# A minibinder against an archaeal GIY-YIG nuclease family protein

The target was a GIY-YIG nuclease family protein from Candidatus Bathyarchaeota archaeon.

Target sequence: MVKGVYVLAISVCRDAAAEIGALGLISFRKGIYAYVGSAQKGLESRLRRHFRKRKREFWHIDYLLSKPQANIVDVFYKEGGKREECRAAEMLAEESGFAVRGFGCSDCNCKSHLFFFENVEKLERICLALDFVPLSRQRVITLRNV

Starting binder: DEEDEDADERMIDRMHELLDFLAANMPGSRAYRRLKHLMDHPSDSADDEHREFGEIVRLVRELLQ

Computed backbone of the complex, before any changes:
């Protein structure tokens, strides 16, 4: 099974608060968020799950994405495993407006896997500089309709 | 493709069901503590959540046999 690292560009269309599992209540300012994750069982199936609103929550990102205010607007992908995931998180942290501390970090030294950005265009430039490949708009639309 | 998507969802559904069962019936067990720890400290890395959950399930099955 092919392993992949991905970045979700998530639009939060208005200020929201969500209970993020054991992290508790976290406030999310309106804007663009970048979430870094990896998929051990295959990228497409993991991404399809992220696009579903109705699901049992487990990962921190599940709790945010269950909110109607939070929607995936772009996806970026590259081959790699945990090392590449952590590297991407570090690089995104340096370029972000702020990091959501502790998000997605159970066994790594990264401070976060979820970051705030001014706009999606800045996020895209950084992902491309890190050798990520964007999913086509048609593919994103297809995943949203599953 | 359907089978790939189902694997994560099946694991997560089973995690919640087992957590409810253990909380109600075996709240002092090692299996409950391990499952609660796994669910309180999730990671989206390529780590072994599927493997750890499988080990917890086997532990519970042995305890109930």
């Amino acid at each position: 099974m092919v392993k992949g690292v991905y970045v979700l560009a998530i639009s939060v269309c208005r200020d929201a608060a969500a209970e993020i599992g054991a992290l508790g209540l976290i406030s999310f300012r309106k804007g663009i968020y970048a979430y870094v994750g990896s998929a051990q069982k295959g990228l497409e199936s993991r991404l399809r799950r992220h696009f579903r609103k109705r699901k049992r929550e487990f990962w921190h990102i599940d709790y945010l994405l269950s909110k109607p205010q939070a929607n995936i607007v772009d996806v970026f992908y590259k081959e790699g495993g945990k090392r590449e995931e952590c590297r991407a998180a570090e690089m995104l942290a340096e370029e972000s407006g702020f990091a959501v501390r502790g998000f997605g970090c159970s066994d790594c030294n990264c401070k976060s896997h979820l970051f705030f950005f001014e706009n999606v265009e800045k996020l895209e430039r950084i992902c491309l500089a890190l050798d990520f490949v964007p999913l086509s708009r048609q593919r994103v639309i297809t995943l949203r309709n599953v | 493709d359907e089978e790939d998507e189902d694997a994560d969802e099946r694991m997560i559904d089973r995690m919640h069901e087992l957590l409810d069962f253990l909380a109600a019936n075996m709240p002092g067990s090692r299996a409950y503590r391990r499952l609660k720890h796994l669910m309180d400290h999730p990671s989206d890395s390529a780590d072994d959540e599927h493997r750890e959950f499988g080990e917890i399930v086997r532990l519970v099955r042995e305890l109930l046999q």

Every structure and every effect on binding described here was computed, and none was measured.

## The binder's second helix and the loop beyond it

The first trial, Ser45Asn, was predicted to be neutral and was not kept. In the loop between binder helices 2 and 3, serine had only grazed the target's Ser38, Lys82 and Glu85, and asparagine sat just as loosely beside Gln40 and Lys82.

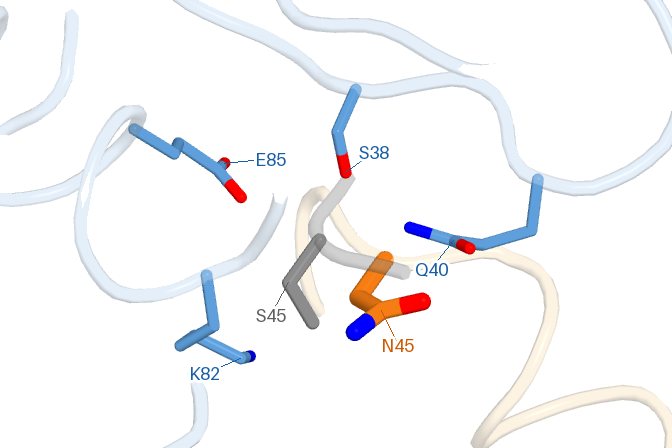
Ser45Asn near target Ser38, Gln40, Lys82 and Glu85, with the old side chain gray, the new one orange and target residues blue. The close-ups each come from a single predicted structure, whose polar contacts are dashed; the text follows the consensus of the predictions, so the two can differ.

Met39Ala, in helix 2, left predicted binding about the same, so the starting design remained the current lead. Both side chains merely brushed target Phe58, which suggested that the long methionine had contributed little.

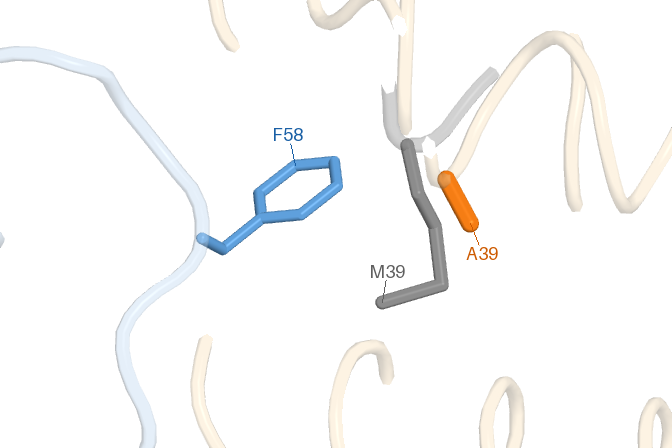
Met39Ala beside target Phe58.

Asp44Ser was predicted to be beneficial and gave a new lead. The loop aspartate had rested against target Tyr35. Serine hydrogen-bonded to target Glu85 and His113 and packed against the histidine, while its backbone paired with those of target Ser38 and Gly104. A small, uncharged hydroxyl probably let the loop settle where a carboxylate would have been repelled by Glu85.

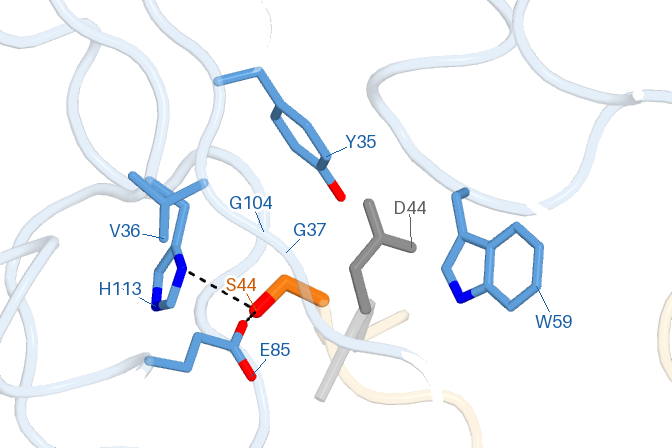
Asp44Ser among target Tyr35, Glu85, Gly104 and His113.

With His16Glu+Pro42His, predicted binding was far weaker, and the pair was discarded. Binder His16, in helix 1, had lain against target Arg56 and hydrogen-bonded to the backbone of Glu57. The loop's Pro42 had nestled against target Phe58, Trp59 and His60. The variant could not be placed reliably on the target, so there were no new contacts to interpret, and neither change could be singled out.

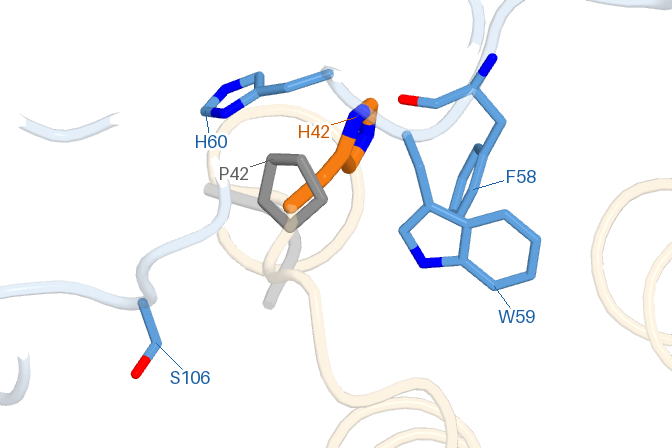
Pro42His with target Phe58, Trp59, His60 and Ser106.

## Charged contacts of helices 1 and 3

Glu9Asp+Ser45Asn was computed to be favorable, and both changes were carried forward. In helix 1, the shorter Asp9 preserved the salt bridges to target Arg49 and Arg52. Binder Asn45 now hydrogen-bonded to target Ser38, and binder Met11 gained packing against target Trp59, although some contacts elsewhere were lost. Ser45Asn had been neutral before Ser44 arrived, so the gain may have come from its new setting, from Asp9, or from both.

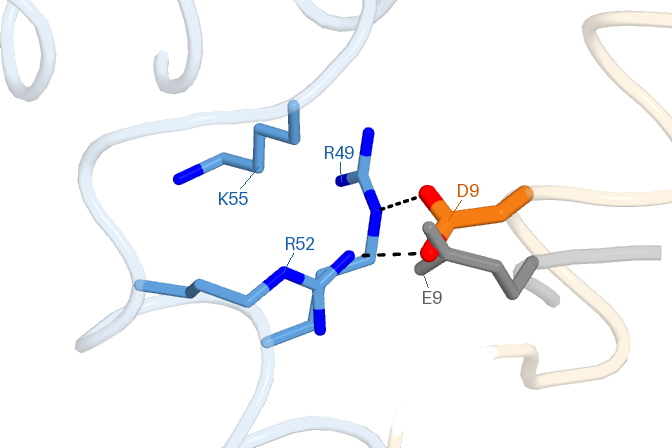
Glu9Asp facing target Arg49, Arg52 and Lys55.

Glu52Arg was inferior by the score and was dropped. The helix 3 glutamate had made no lasting contact with the target. Arginine formed a salt bridge with target Asp107 but also approached target Lys82, and repulsion between the two positive charges may have outweighed the new pairing.

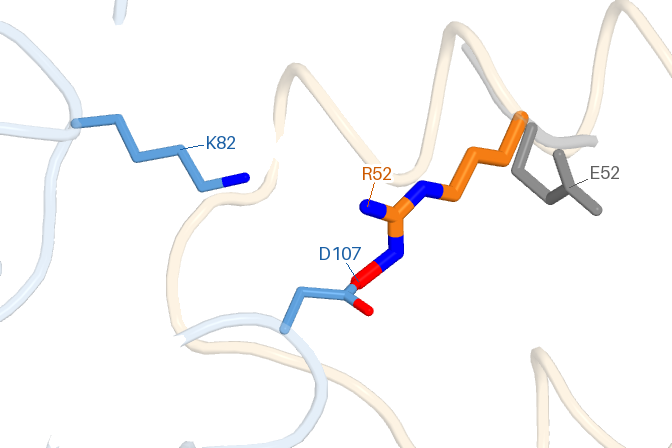
Glu52Arg near target Lys82 and Asp107.

## The target's aromatic pair and the binder's periphery

The modelled interaction got far weaker with Leu38Trp+Pro42Met, and neither change was kept. Tryptophan in helix 2 packed against target Phe58, which leucine had only skimmed. Methionine also reached Phe58 but lacked the proline's contact with target Trp59. The binder shifted, and its Asp13 lost a salt bridge to target Arg56. Added bulk or the loss of the rigid proline could have displaced it.

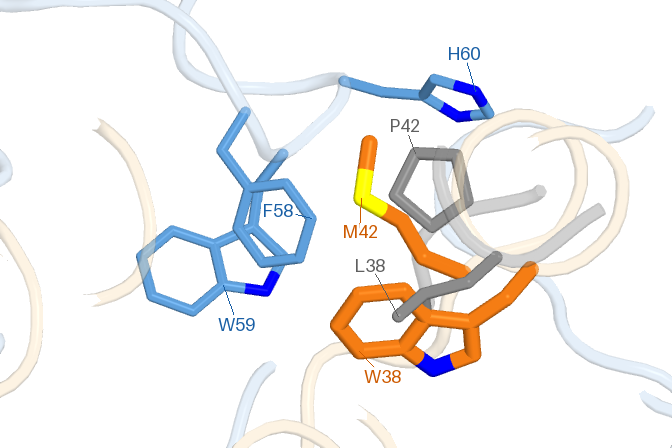
Leu38Trp and Pro42Met against target Phe58, Trp59 and His60.

Leu63Glu was predicted to be neutral, leaving the current lead in place. At this far end of helix 3, neither residue engaged the target in any steady way.

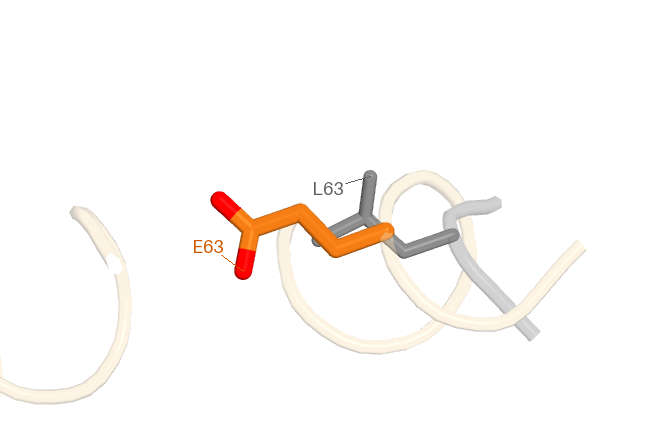
Leu63Glu, with no target residue close enough to be drawn.

Glu49Val strengthened predicted binding and was adopted. The helix 3 glutamate had packed against target Phe58 and Trp59 and hydrogen-bonded to the latter. Valine gave up that bond but still met both rings, and a compact nonpolar group plausibly suited them better than a charge. Among other adjustments, binder Ser43 gained a backbone hydrogen bond to Trp59, while binder Asp47 lost its salt bridge to target Arg46.

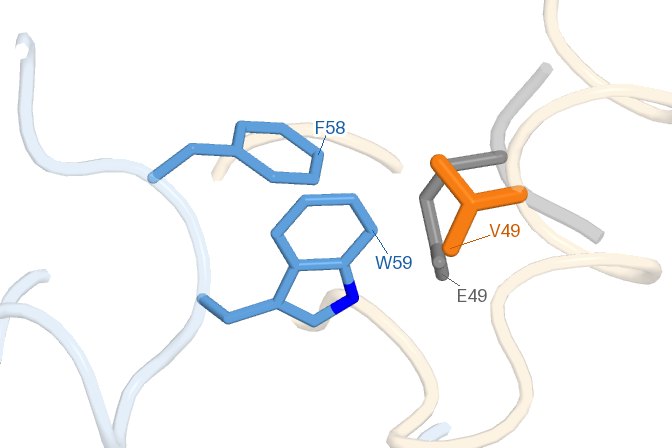
Glu49Val beside target Phe58 and Trp59.

His37Arg made no appreciable difference to the score and was set aside. The helix 2 histidine had been in marginal contact with target Asp107, and arginine found no stable partner despite its complementary charge.

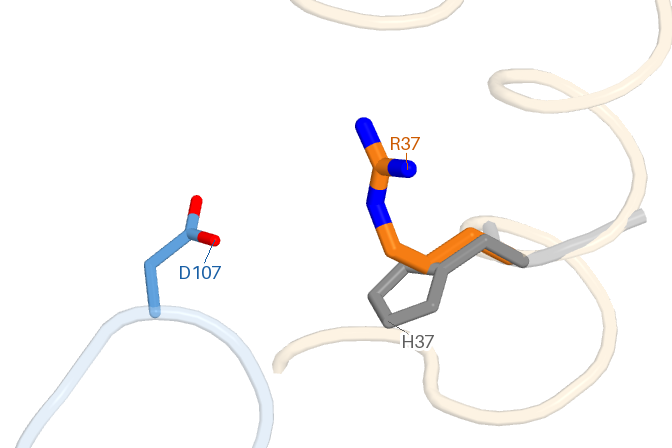
His37Arg near target Asp107.

His37Arg+Glu55Ser was also computed to be neutral, and the current lead stood. Arg37 again made no persistent contact, and binder position 55, in helix 3, did not engage the target as either glutamate or serine.

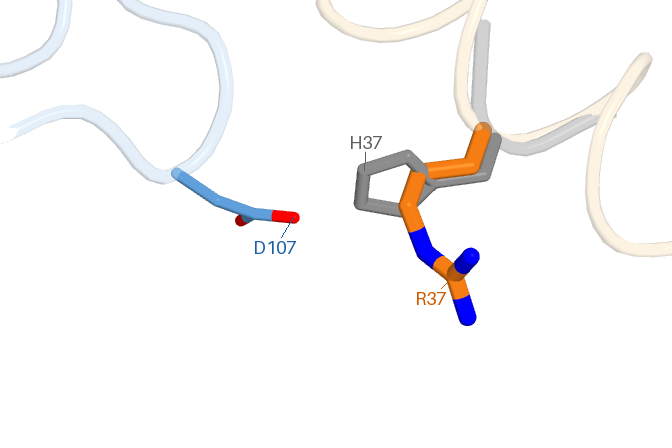
His37Arg, from the paired change, with target Asp107.

Met15Ala+His37Arg+Met39Ala was superior by the score, and all three changes entered the lead. The methionines, in helices 1 and 2, had both packed against target Phe58, which the alanines only brushed. Binder Met11 picked up contact with that ring as Val49 lost it, and Arg37 now formed a salt bridge with target Asp107. Because His37Arg alone had been neutral, trimming around Phe58 may have allowed a better fit, but the individual contributions remained unresolved.

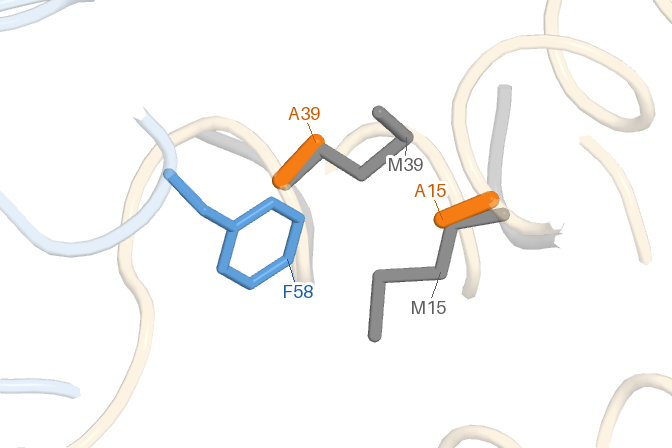
Met15Ala and Met39Ala around target Phe58.

Asp40Glu+Pro42Lys was predicted to be strongly deleterious and was rejected. Either acid at the end of helix 2 touched target Ala22. Lysine retained the proline's packing against target Phe58 and Trp59 and added a hydrogen bond to the Phe58 backbone, but lost contact with His60. These modest differences hardly explained so large a drop; the loop may have needed proline's restricted backbone.

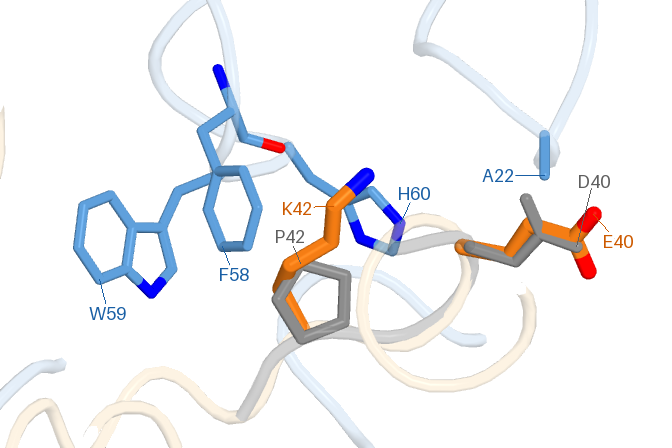
Asp40Glu and Pro42Lys with target Ala22, Phe58, Trp59 and His60.

## The binder's N-terminal region and the start of helix 3

Glu5Ile+Asp13Glu+Asp48Trp was computed to be unfavorable and was not retained. Binder position 5 went from glancing contacts to no steady ones, and position 13 kept its salt bridge to target Arg56. In helix 3, Trp48 exchanged a salt bridge with target Lys82 for packing against Asp107, and binder Asn45 lost its hydrogen bond to target Ser38. Those polar losses were a plausible cause, though no change was tested alone.

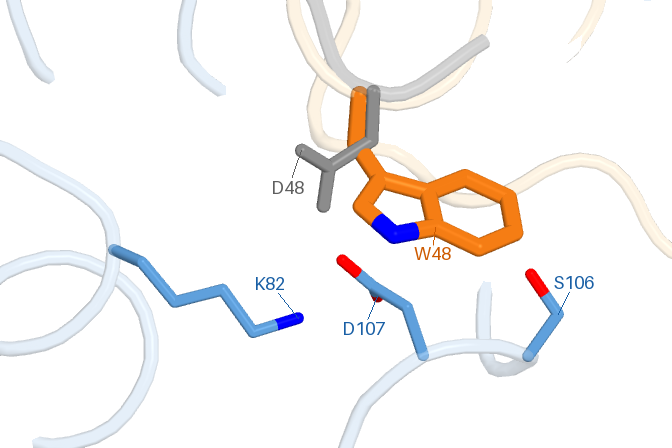
Asp48Trp near target Lys82, Ser106 and Asp107.

The modelled interaction got stronger with Asp1Asn+Ile12Val, which became the current lead. The binder's first residue lost only a fleeting contact with target Met1. In helix 1, valine still met target Arg56 and Phe58 but no longer reached Trp59. Binder Leu38 and Ala46 gained packing against target Phe58 and Ala39, respectively, so the smaller side chain may have eased the fit, although its effect was not isolated.

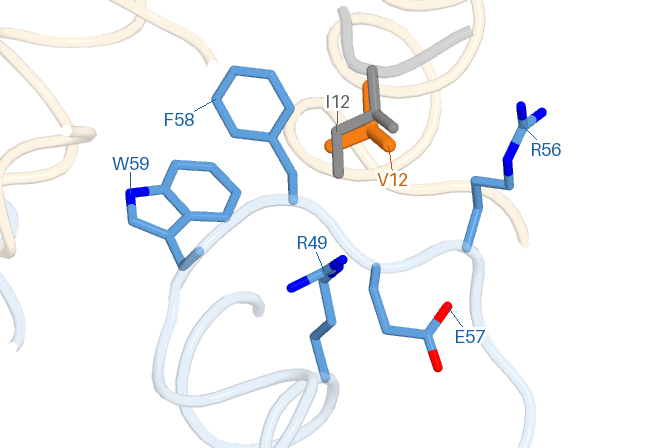
Ile12Val among target Arg49, Arg56, Glu57, Phe58 and Trp59.

Asp48Glu left predicted binding essentially unchanged and was not taken up. Glutamate maintained the salt bridge to target Lys82 and added packing against it, suggesting that either length of acid served here.

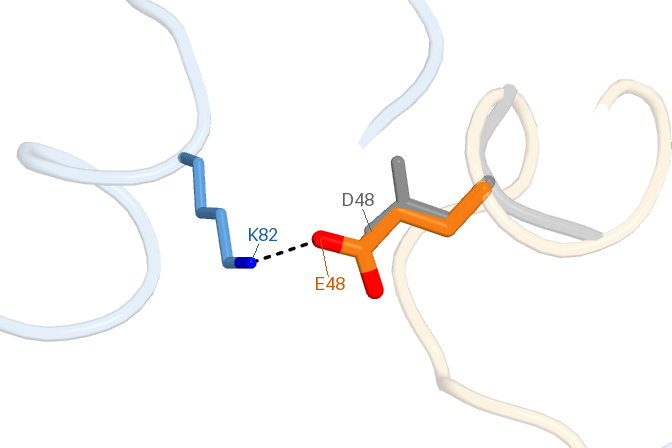
Asp48Glu facing target Lys82.

Predicted binding was weaker with Asp9Glu+Met11Tyr+Ala46Gly, so the current lead stayed. Glu9 preserved the bridges to target Arg49 and Arg52, but Tyr11 packed only against target Trp59, whereas methionine had also met Phe58. At the start of helix 3, glycine lost alanine's packing against target Ala39 and Arg46 and its backbone hydrogen bond with Ser38. Binder Ser44 also lost its bond to Ser38. A more flexible backbone may have loosened this segment, but any of the three changes could have contributed.

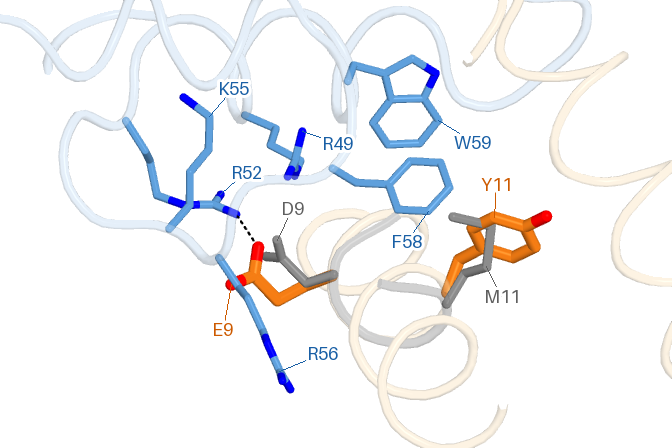
Asp9Glu and Met11Tyr with target Arg49, Arg52, Phe58 and Trp59.

## The assembled interface

The best design carried Asp1Asn+Glu9Asp+Ile12Val+Met15Ala+His37Arg+Met39Ala+Asp44Ser+Ser45Asn+Glu49Val. Its predicted binding was far stronger than that of the starting design, and its interface was modelled with confidence.

Final binder: NEEDEDADDRMVDRAHELLDFLAANMPGSRAYRRLKRLADHPSSNADDVHREFGEIVRLVRELLQ

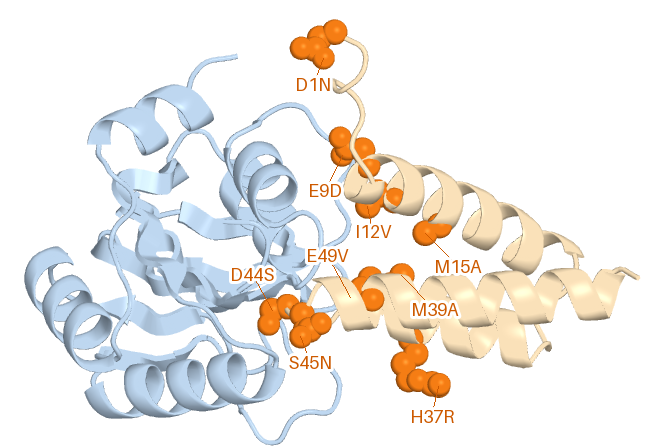
The whole final complex, with the target pale blue, the binder pale orange and side chains that differ from the start as orange spheres.

The predictions favored a binder whose loop lay closely along the target's backbone. Serine at binder position 44, supported by a single change, bonded to target Glu85 and His113, while Asn45 and Ala46 beside it held target Ser38. Around target Phe58 and Trp59, the preferred binder surface was nonpolar and mostly compact: Met11, Val12, Leu38, Ala39, Pro42 and Val49. Acids at binder positions 6, 8 and 9 complemented target Arg46, Arg49 and Arg52, and either acid at position 48 paired with target Lys82.

The predictions argued against acids at binder positions 44 and 49, and against arginine at 52, near target Lys82. Large aromatics at binder positions 11, 38 and 48 and glycine at 46 also appeared in poorer designs, though only alongside other changes. The strongest caution concerned binder Pro42: although it was never changed alone, every design that replaced it was predicted to bind far more weakly.